# Designing a minibinder against restriction endonuclease subunit R

The surface covered by this binder was a largely helical face of restriction endonuclease subunit R from Cyanobacteriota, with aromatic and aliphatic side chains lying among charged ones. The target sequence may represent a single domain of the protein.

Target: MSYSDFKSLDTLASLGIDMLEPVPSLIQADPISPSDFLQEALRRFVPLATAINTEKARSEYLIAPILSEITVINPRISLFSGKNFNVDPAQGLTGFFDFILTDNPDKLTIKAPVVVVVEAKNENINEGLPQCLATMYAARLVNQKEPEMAERTVYGTVTTGQVWRFLALTPEGKAMVDLNDRYLTPVDELLGVLVAMTTR

Starting binder, 74 residues: SPDEVLKLHDPNPTPEEMRERIRAMFAIFREMAESKPRFSDAKLQALEQQAIDREMDNAEIITLFAGYMARVTQ

Folding the sequences together gives this model.
Amino acid sequence: MSYSDFKSLDTLASLGIDMLEPVPSLIQADPISPSDFLQEALRRFVPLATAINTEKARSEYLIAPILSEITVINPRISLFSGKNFNVDPAQGLTGFFDFILTDNPDKLTIKAPVVVVVEAKNENINEGLPQCLATMYAARLVNQKEPEMAERTVYGTVTTGQVWRFLALTPEGKAMVDLNDRYLTPVDELLGVLVAMTTR
Amino acid sequence: SPDEVLKLHDPNPTPEEMRERIRAMFAIFREMAESKPRFSDAKLQALEQQAIDREMDNAEIITLFAGYMARVTQ
């Protein structure tokens, strides 16, 4: 069993996640203007990702540039892509993730705190929510091994690159979904939310 | 160019296809950076060679370039 085997809320019950509470807002954040890099990257890559329209293309050409921008805004944030995250195989908390952000300057190893988990989809965002939550739960276990990091909320997002749905898993194990999706346009509001999630 | 990157996009590329994709991405990166005050073609070529030598994935080369772009815009 791996992260990709969590296909419904029922499969999350074994992790103690019994419900996903909808909330009007997970986080309040001011917009952040995109750099020249991100503006140019999106201008060139949006048509490319749209034409290819696979999860991989959306990950590489829409999601990665947006997440890379976060590491330029705050160099303490580290971005990891397409690696194994083997935390507790007995609970199925093992396998590959699309992206992870840590509030730790170690660029080589995933170290606490894990602050944002990103699940990429080319369509149906709802289908990615259970897998994203399972990976967020694994991230919470990693943070709990470090007493100073155990109080951090783990945020998550399931995204096509154009639509971004946000999740939170509190230190107490409460799972929430933000009722307000964010969109690639305007990217400044999206950046504001993503950066805020890395610091709180 | 974007057309070259699109043409080379394969979910399971050969090593040569990976190198061609990296070169096509760095051609686009050059277009973004070449008008910037501190642009150095030699430094960008070194980053491209580093990406090839270390077999960097797309997120890694984008992150590498985002840092370079910030520095050359200053």

Binder helix 1 lay against the target's Leu48, Ile52 and Tyr61. Helix 2 covered target Phe45 and formed salt bridges with Arg44 and Glu60, while helix 4 gathered around target Phe37. All structures and outcomes here were computed, and none was tested by experiment. Each variant was made from, and compared with, the best design so far, called the reference.

## 1. I28L and S35R

Together, I28L and S35R reduced predicted binding. Ile28 in helix 2 had rested against target Phe45, whereas leucine leaned on target Arg44. Loop position 35 made no lasting contact in either form. Moving the side chain's branch point may have spoiled the fit to the aromatic ring. The starting design remained the reference.

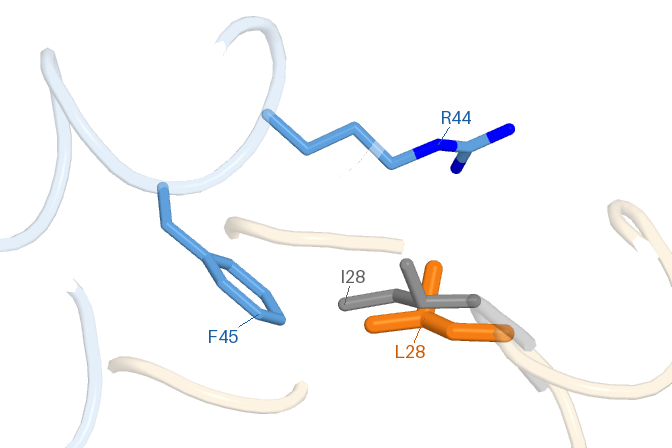
I28L beside target Arg44 and Phe45, with the old side chain gray, the new one orange and target residues blue. Each close-up shows one of several predicted models, with close polar atoms joined by dashes; the text follows the consensus of the predictions, so the two can differ.

## 2. I62H and F65M

Predicted binding was much weaker with I62H and F65M, and both were discarded. In helix 4, Ile62 had fitted against target Phe37, Ala64 and Pro65. Histidine retained only Pro65, adding contact with target Phe45 and a hydrogen bond to the Glu60 backbone. Binder Met65 still met Phe37, but without an aromatic ring. This nonpolar patch probably suited the original pair better.

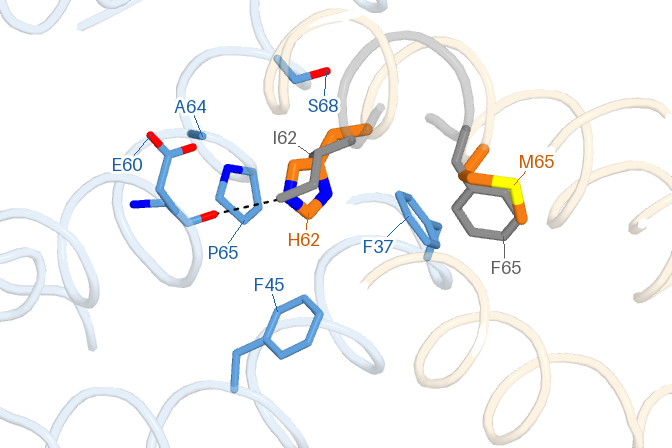
I62H and F65M with target Phe37, Phe45, Glu60, Ala64, Pro65 and Ser68.

## 3. E31I and A66L

The predicted effect of E31I with A66L was strongly negative, so the reference stood. The variant could not be placed reliably on the target. Isoleucine could not reproduce the salt bridge from helix 2's Glu31 to target Arg44, and leucine may have been too bulky where helix 4's Ala66 met target Phe37.

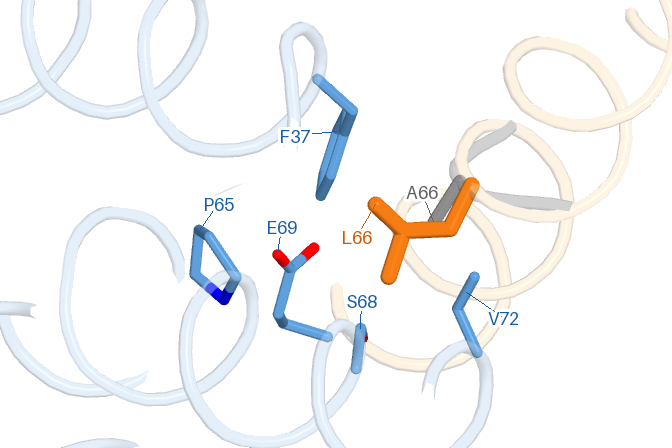
A66L laid onto the reference pose, with target Phe37, Pro65, Ser68, Glu69 and Val72.

## 4. P2E and P11H

The substitutions P2E and P11H improved predicted binding. At the start of helix 1, Pro2 had only grazed target Leu48; glutamate formed a salt bridge with target Arg44. Loop position 11 had no persistent partner before or after. The new charge pair was the likelier cause, although it was not tested alone. Both substitutions were carried forward.

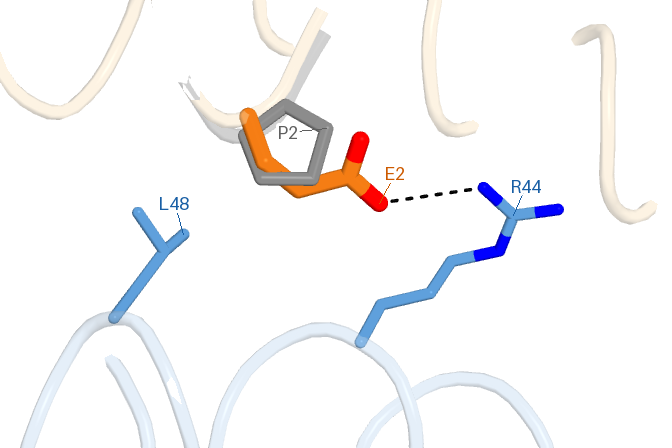
P2E with target Arg44 and Leu48.

## 5. V5L and E60D

With V5L and E60D, predicted binding was stronger, and this variant became the reference. Val5 in helix 1 had contacted target Leu48 and Tyr61, while leucine here contacted only Leu48. Shortening the binder's Glu60, in helix 4, removed a marginal contact with target Lys83. Elsewhere, binder Ile28 gained contact with target Arg44. These small shifts did not clearly explain the gain.

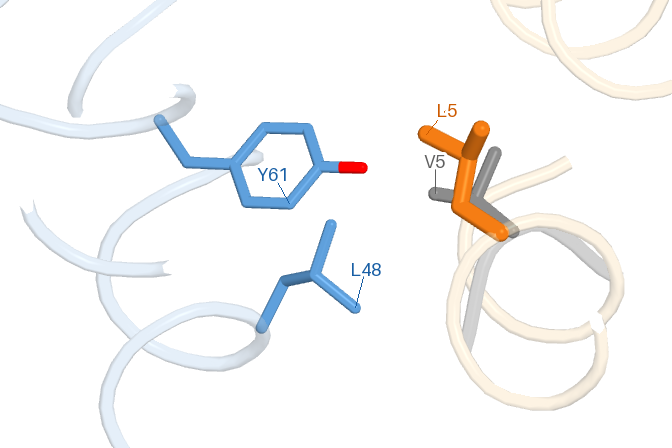
V5L with target Leu48 and Tyr61.

## 6. R21N and E31I

Combining R21N and E31I in helix 2 greatly reduced predicted binding, and neither was kept. No dependable binding geometry emerged. In the reference, Arg21 lay near target Lys56, a like charge, but any relief from removing it was apparently outweighed. As in variant 3, loss of the salt bridge from Glu31 to target Arg44 was a plausible cost.

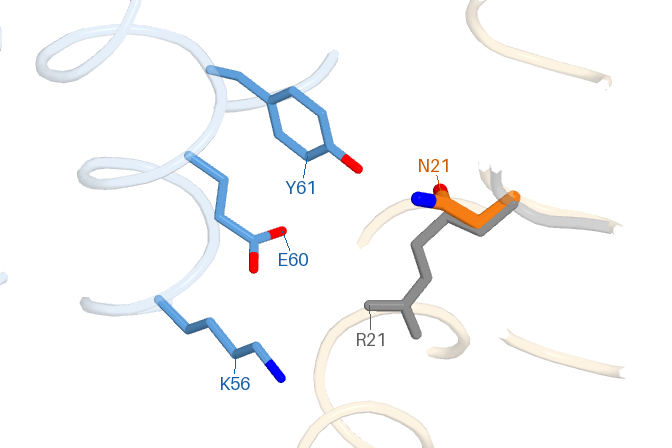
R21N laid onto the reference pose, with target Lys56, Glu60 and Tyr61.

## 7. E20A and D57N

E20A and D57N had a positive predicted effect, and both entered the reference. Binder loop residue Asp57 had merely brushed Ser81 on a target strand; asparagine formed a hydrogen bond to its backbone. An amide can donate hydrogen bonds where a carboxylate cannot, which may explain the gain. Position 20 in helix 2 held no stable contact either way, though alanine could have helped by favoring the helix.

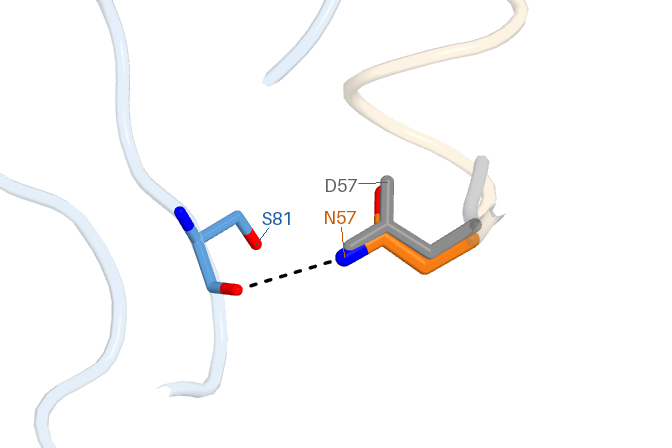
D57N with target Ser81.

## 8. L6M and A59M

Predicted binding fell sharply with L6M and A59M, leaving the reference in place. The binder's position became uncertain. Leu6 in helix 1 had covered target Leu48 and Ile52, and Ala59 in helix 4 had lightly contacted target Ala64, Ser68, Ser81 and Phe99. Long, flexible methionines may have fitted the first site poorly and crowded the second.

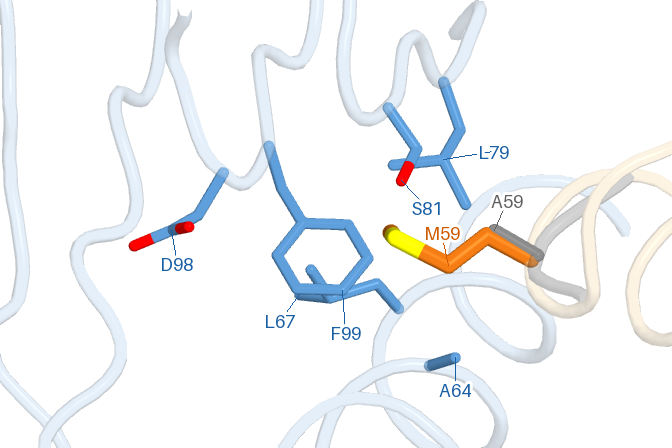
A59M laid onto the reference pose, with target Ala64, Leu67, Leu79, Ser81, Asp98 and Phe99.

## 9. D10N and N58L

D10N and N58L left predicted binding essentially unchanged and were not adopted. Loop position 10 lost its backbone hydrogen bond to target Lys56. In helix 4, Leu58 gave up asparagine's hydrogen bond to the target Glu60 backbone, but stayed against that residue and reached Tyr61. Added nonpolar contact and a further hydrogen bond from binder Asn57 to target Ser81 may have balanced the losses.

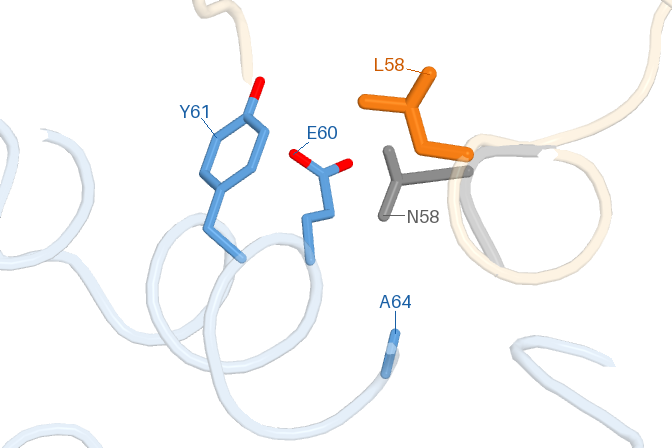
N58L with target Glu60, Tyr61 and Ala64.

## 10. H9I and D10W

The loop substitutions H9I and D10W weakened predicted binding and were dropped. His9 had contacted target Ile52, Lys56 and Ala57 and hydrogen-bonded to Thr54; isoleucine maintained none of this. Binder Trp10 reached target Ile52 and Tyr61 but lost the backbone bond to Lys56. Its large ring apparently could not replace the histidine's combination of shape and polarity.

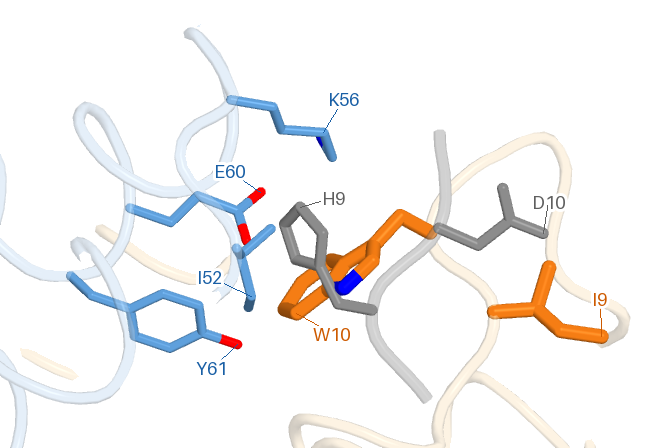
H9I and D10W with target Ile52, Lys56, Glu60 and Tyr61, the old binder laid onto the new pose.

## 11. H9E and I28F

For H9E with I28F, the predicted effect was strongly negative. Binder Glu9 gained a hydrogen bond to target Tyr61 but lost the one to Thr54 and approached the negative charge of target Glu60. Phe28 preserved contact with target Arg44 and Phe45, yet binder Glu2 and Met32 both lost hold of Arg44. Repulsion and crowding may each have contributed. The reference was retained.

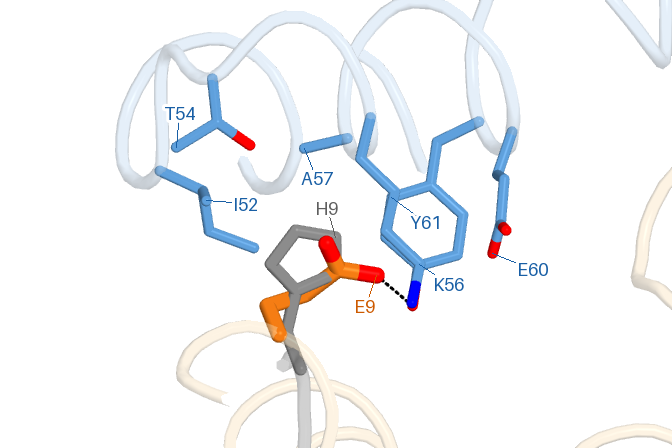
H9E with target Ile52, Thr54, Lys56, Ala57, Glu60 and Tyr61.

## 12. L6E and E31L

L6E and E31L made predicted binding much weaker and were set aside. The binder shifted: position 6 left target Leu48 and Ile52, and its new carboxylate lay near target Glu55. Leu31 could not form a salt bridge with target Arg44, and binder Glu2 lost its bridge too. Adding charge at a hydrophobic site while removing it from a charged one probably caused the displacement.

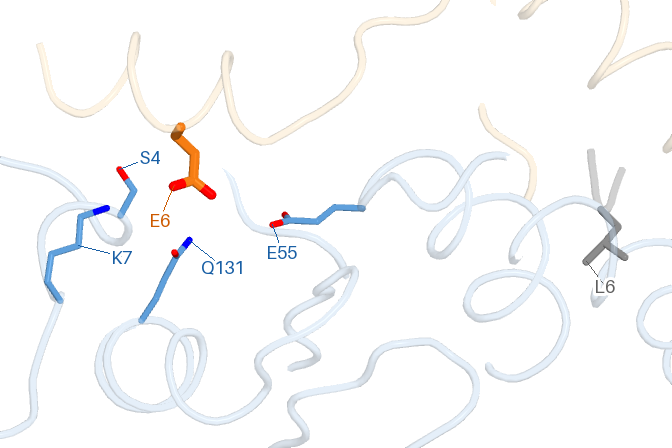
L6E with target Ser4, Lys7, Glu55 and Gln131, the old binder laid onto the new pose.

## 13. D10L and A59K

Predicted binding was greatly reduced by D10L and A59K, so neither was retained. Leu10 lost the backbone bond to target Lys56. Unlike alanine, Lys59 stretched across target Leu79, Phe80, Ser81 and Phe99, hydrogen-bonding to the Leu79 backbone. However, binder Met25 and Met32 lost contact with target Phe45 and Arg44, respectively. Accommodating lysine may have disturbed the wider interface.

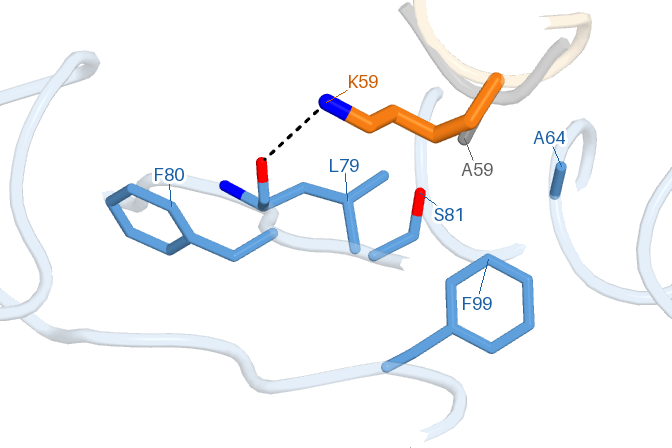
A59K with target Ala64, Leu79, Phe80, Ser81 and Phe99.

## 14. E2Y and A66V

E2Y and A66V had a large negative predicted effect, and the reference stood. Tyr2 lay against target Arg44 without glutamate's salt bridge. Val66 kept target Phe37 and added Val72, but binder Ile62 lost target Ala64, and the Thr63 backbone lost its bond to target Ser68. Even modest extra bulk may have nudged helix 4 out of place.

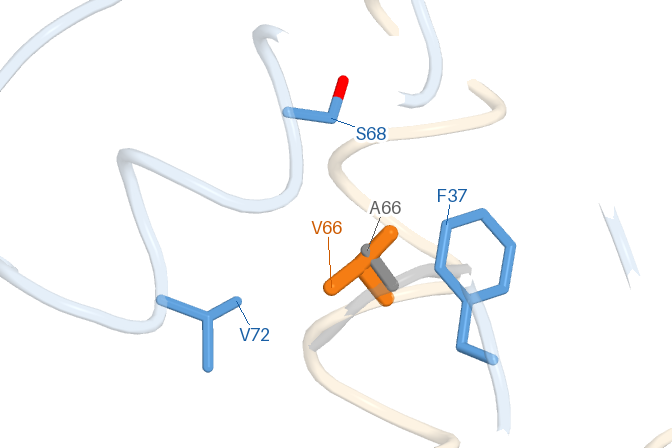
A66V with target Phe37, Ser68 and Val72.

## 15. R21M and T63Y

With R21M and T63Y, predicted binding was far weaker, and both were rejected. The complex could not be modelled with confidence. In this reference, Arg21 formed a salt bridge with target Glu60, and Thr63 in helix 4 hydrogen-bonded to target Ser68 through both backbone and side chain. Methionine removed the charge, and tyrosine was perhaps too large for threonine's site.

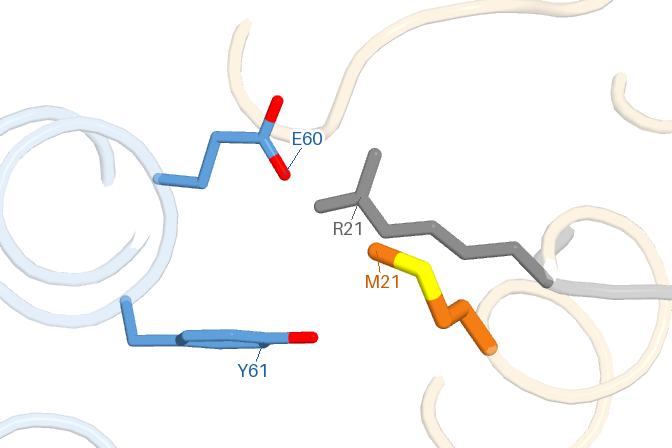
R21M with target Glu60 and Tyr61.

## 16. E31W and A59I

The pair E31W and A59I sharply reduced predicted binding and was not kept. Trp31 only skimmed target Glu40 and Arg44, forfeiting the salt bridge. Ile59 settled against target Ala64 and Phe99, while binder Ile62 lost Ala64 and Thr63 lost its backbone bond to target Ser68. Lost charge pairing and crowding at position 59 were again plausible, inseparable causes.

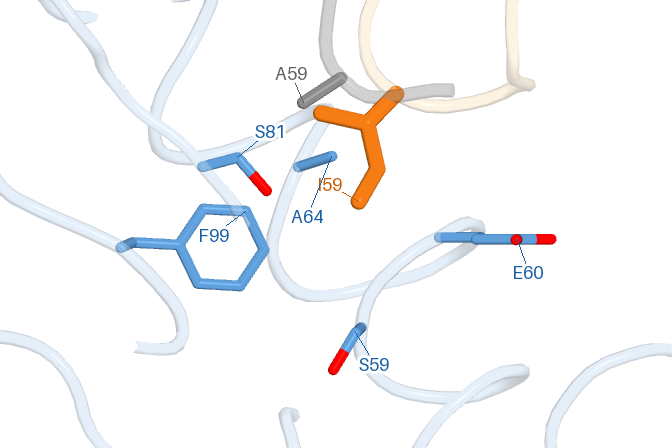
A59I with target Ser59, Glu60, Ala64, Ser81 and Phe99.

## 17. D10E and I28E

Predicted binding was much weaker with D10E and I28E, and the reference was unchanged. Glu10 lost the backbone bond to target Lys56. Glu28 left target Phe45 and formed a salt bridge with Arg44, while the bridge from binder Glu2 disappeared. The variant seemingly exchanged one charge pair for another at the cost of hydrophobic contact.

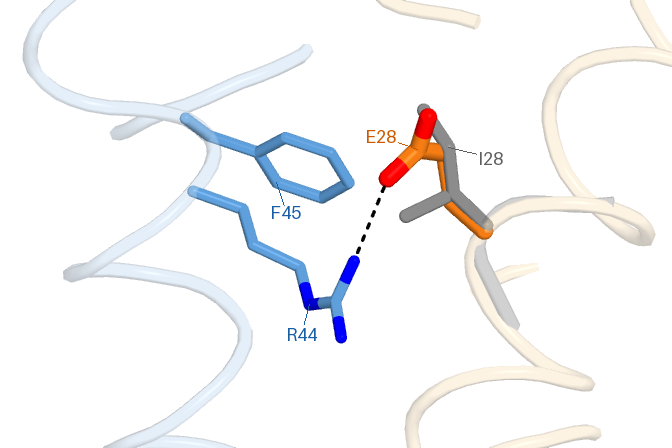
I28E with target Arg44 and Phe45.

## What the target wants from a binder

The best design was variant 7, carrying P2E, V5L, P11H, E20A, D57N and E60D. Its interface was modelled confidently, and its predicted binding was much stronger than that of the starting design.

Final binder: SEDELLKLHDHNPTPEEMRARIRAMFAIFREMAESKPRFSDAKLQALEQQAIDREMNNADIITLFAGYMARVTQ

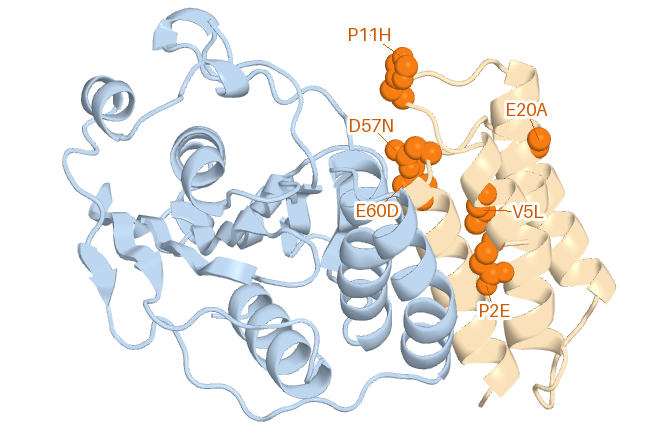
The final complex, with the target pale blue, the binder pale orange and side chains that differ from the start as orange spheres.

Because substitutions came in pairs, preferences at single positions remain inferences. The predictions favored a hydrophobic center: binder Leu5 and Leu6 over target Leu48, Met25 and Ile28 over target Phe45, Met32 over target Ala41, and Ile62, Phe65, Ala66 and Met69 around target Phe37.

Around this center, they favored matched polar groups. Binder Glu2 and Glu31 paired with target Arg44, and Arg21 with target Glu60. Binder His9, Asn57 and Thr63 supplied hydrogen bonds to target Thr54, Ser81 and Ser68, respectively. Binder positions 10 and 58 tolerated asparagine and leucine together.

The predictions disfavored enlarging binder Ala59 or Ala66, placing charge at positions 6 or 28, and replacing Glu31 with a hydrophobic residue. Even similar side chains at positions 6 and 28 appeared only in variants with weaker predicted binding. New contacts tended to help when the established interface survived around them.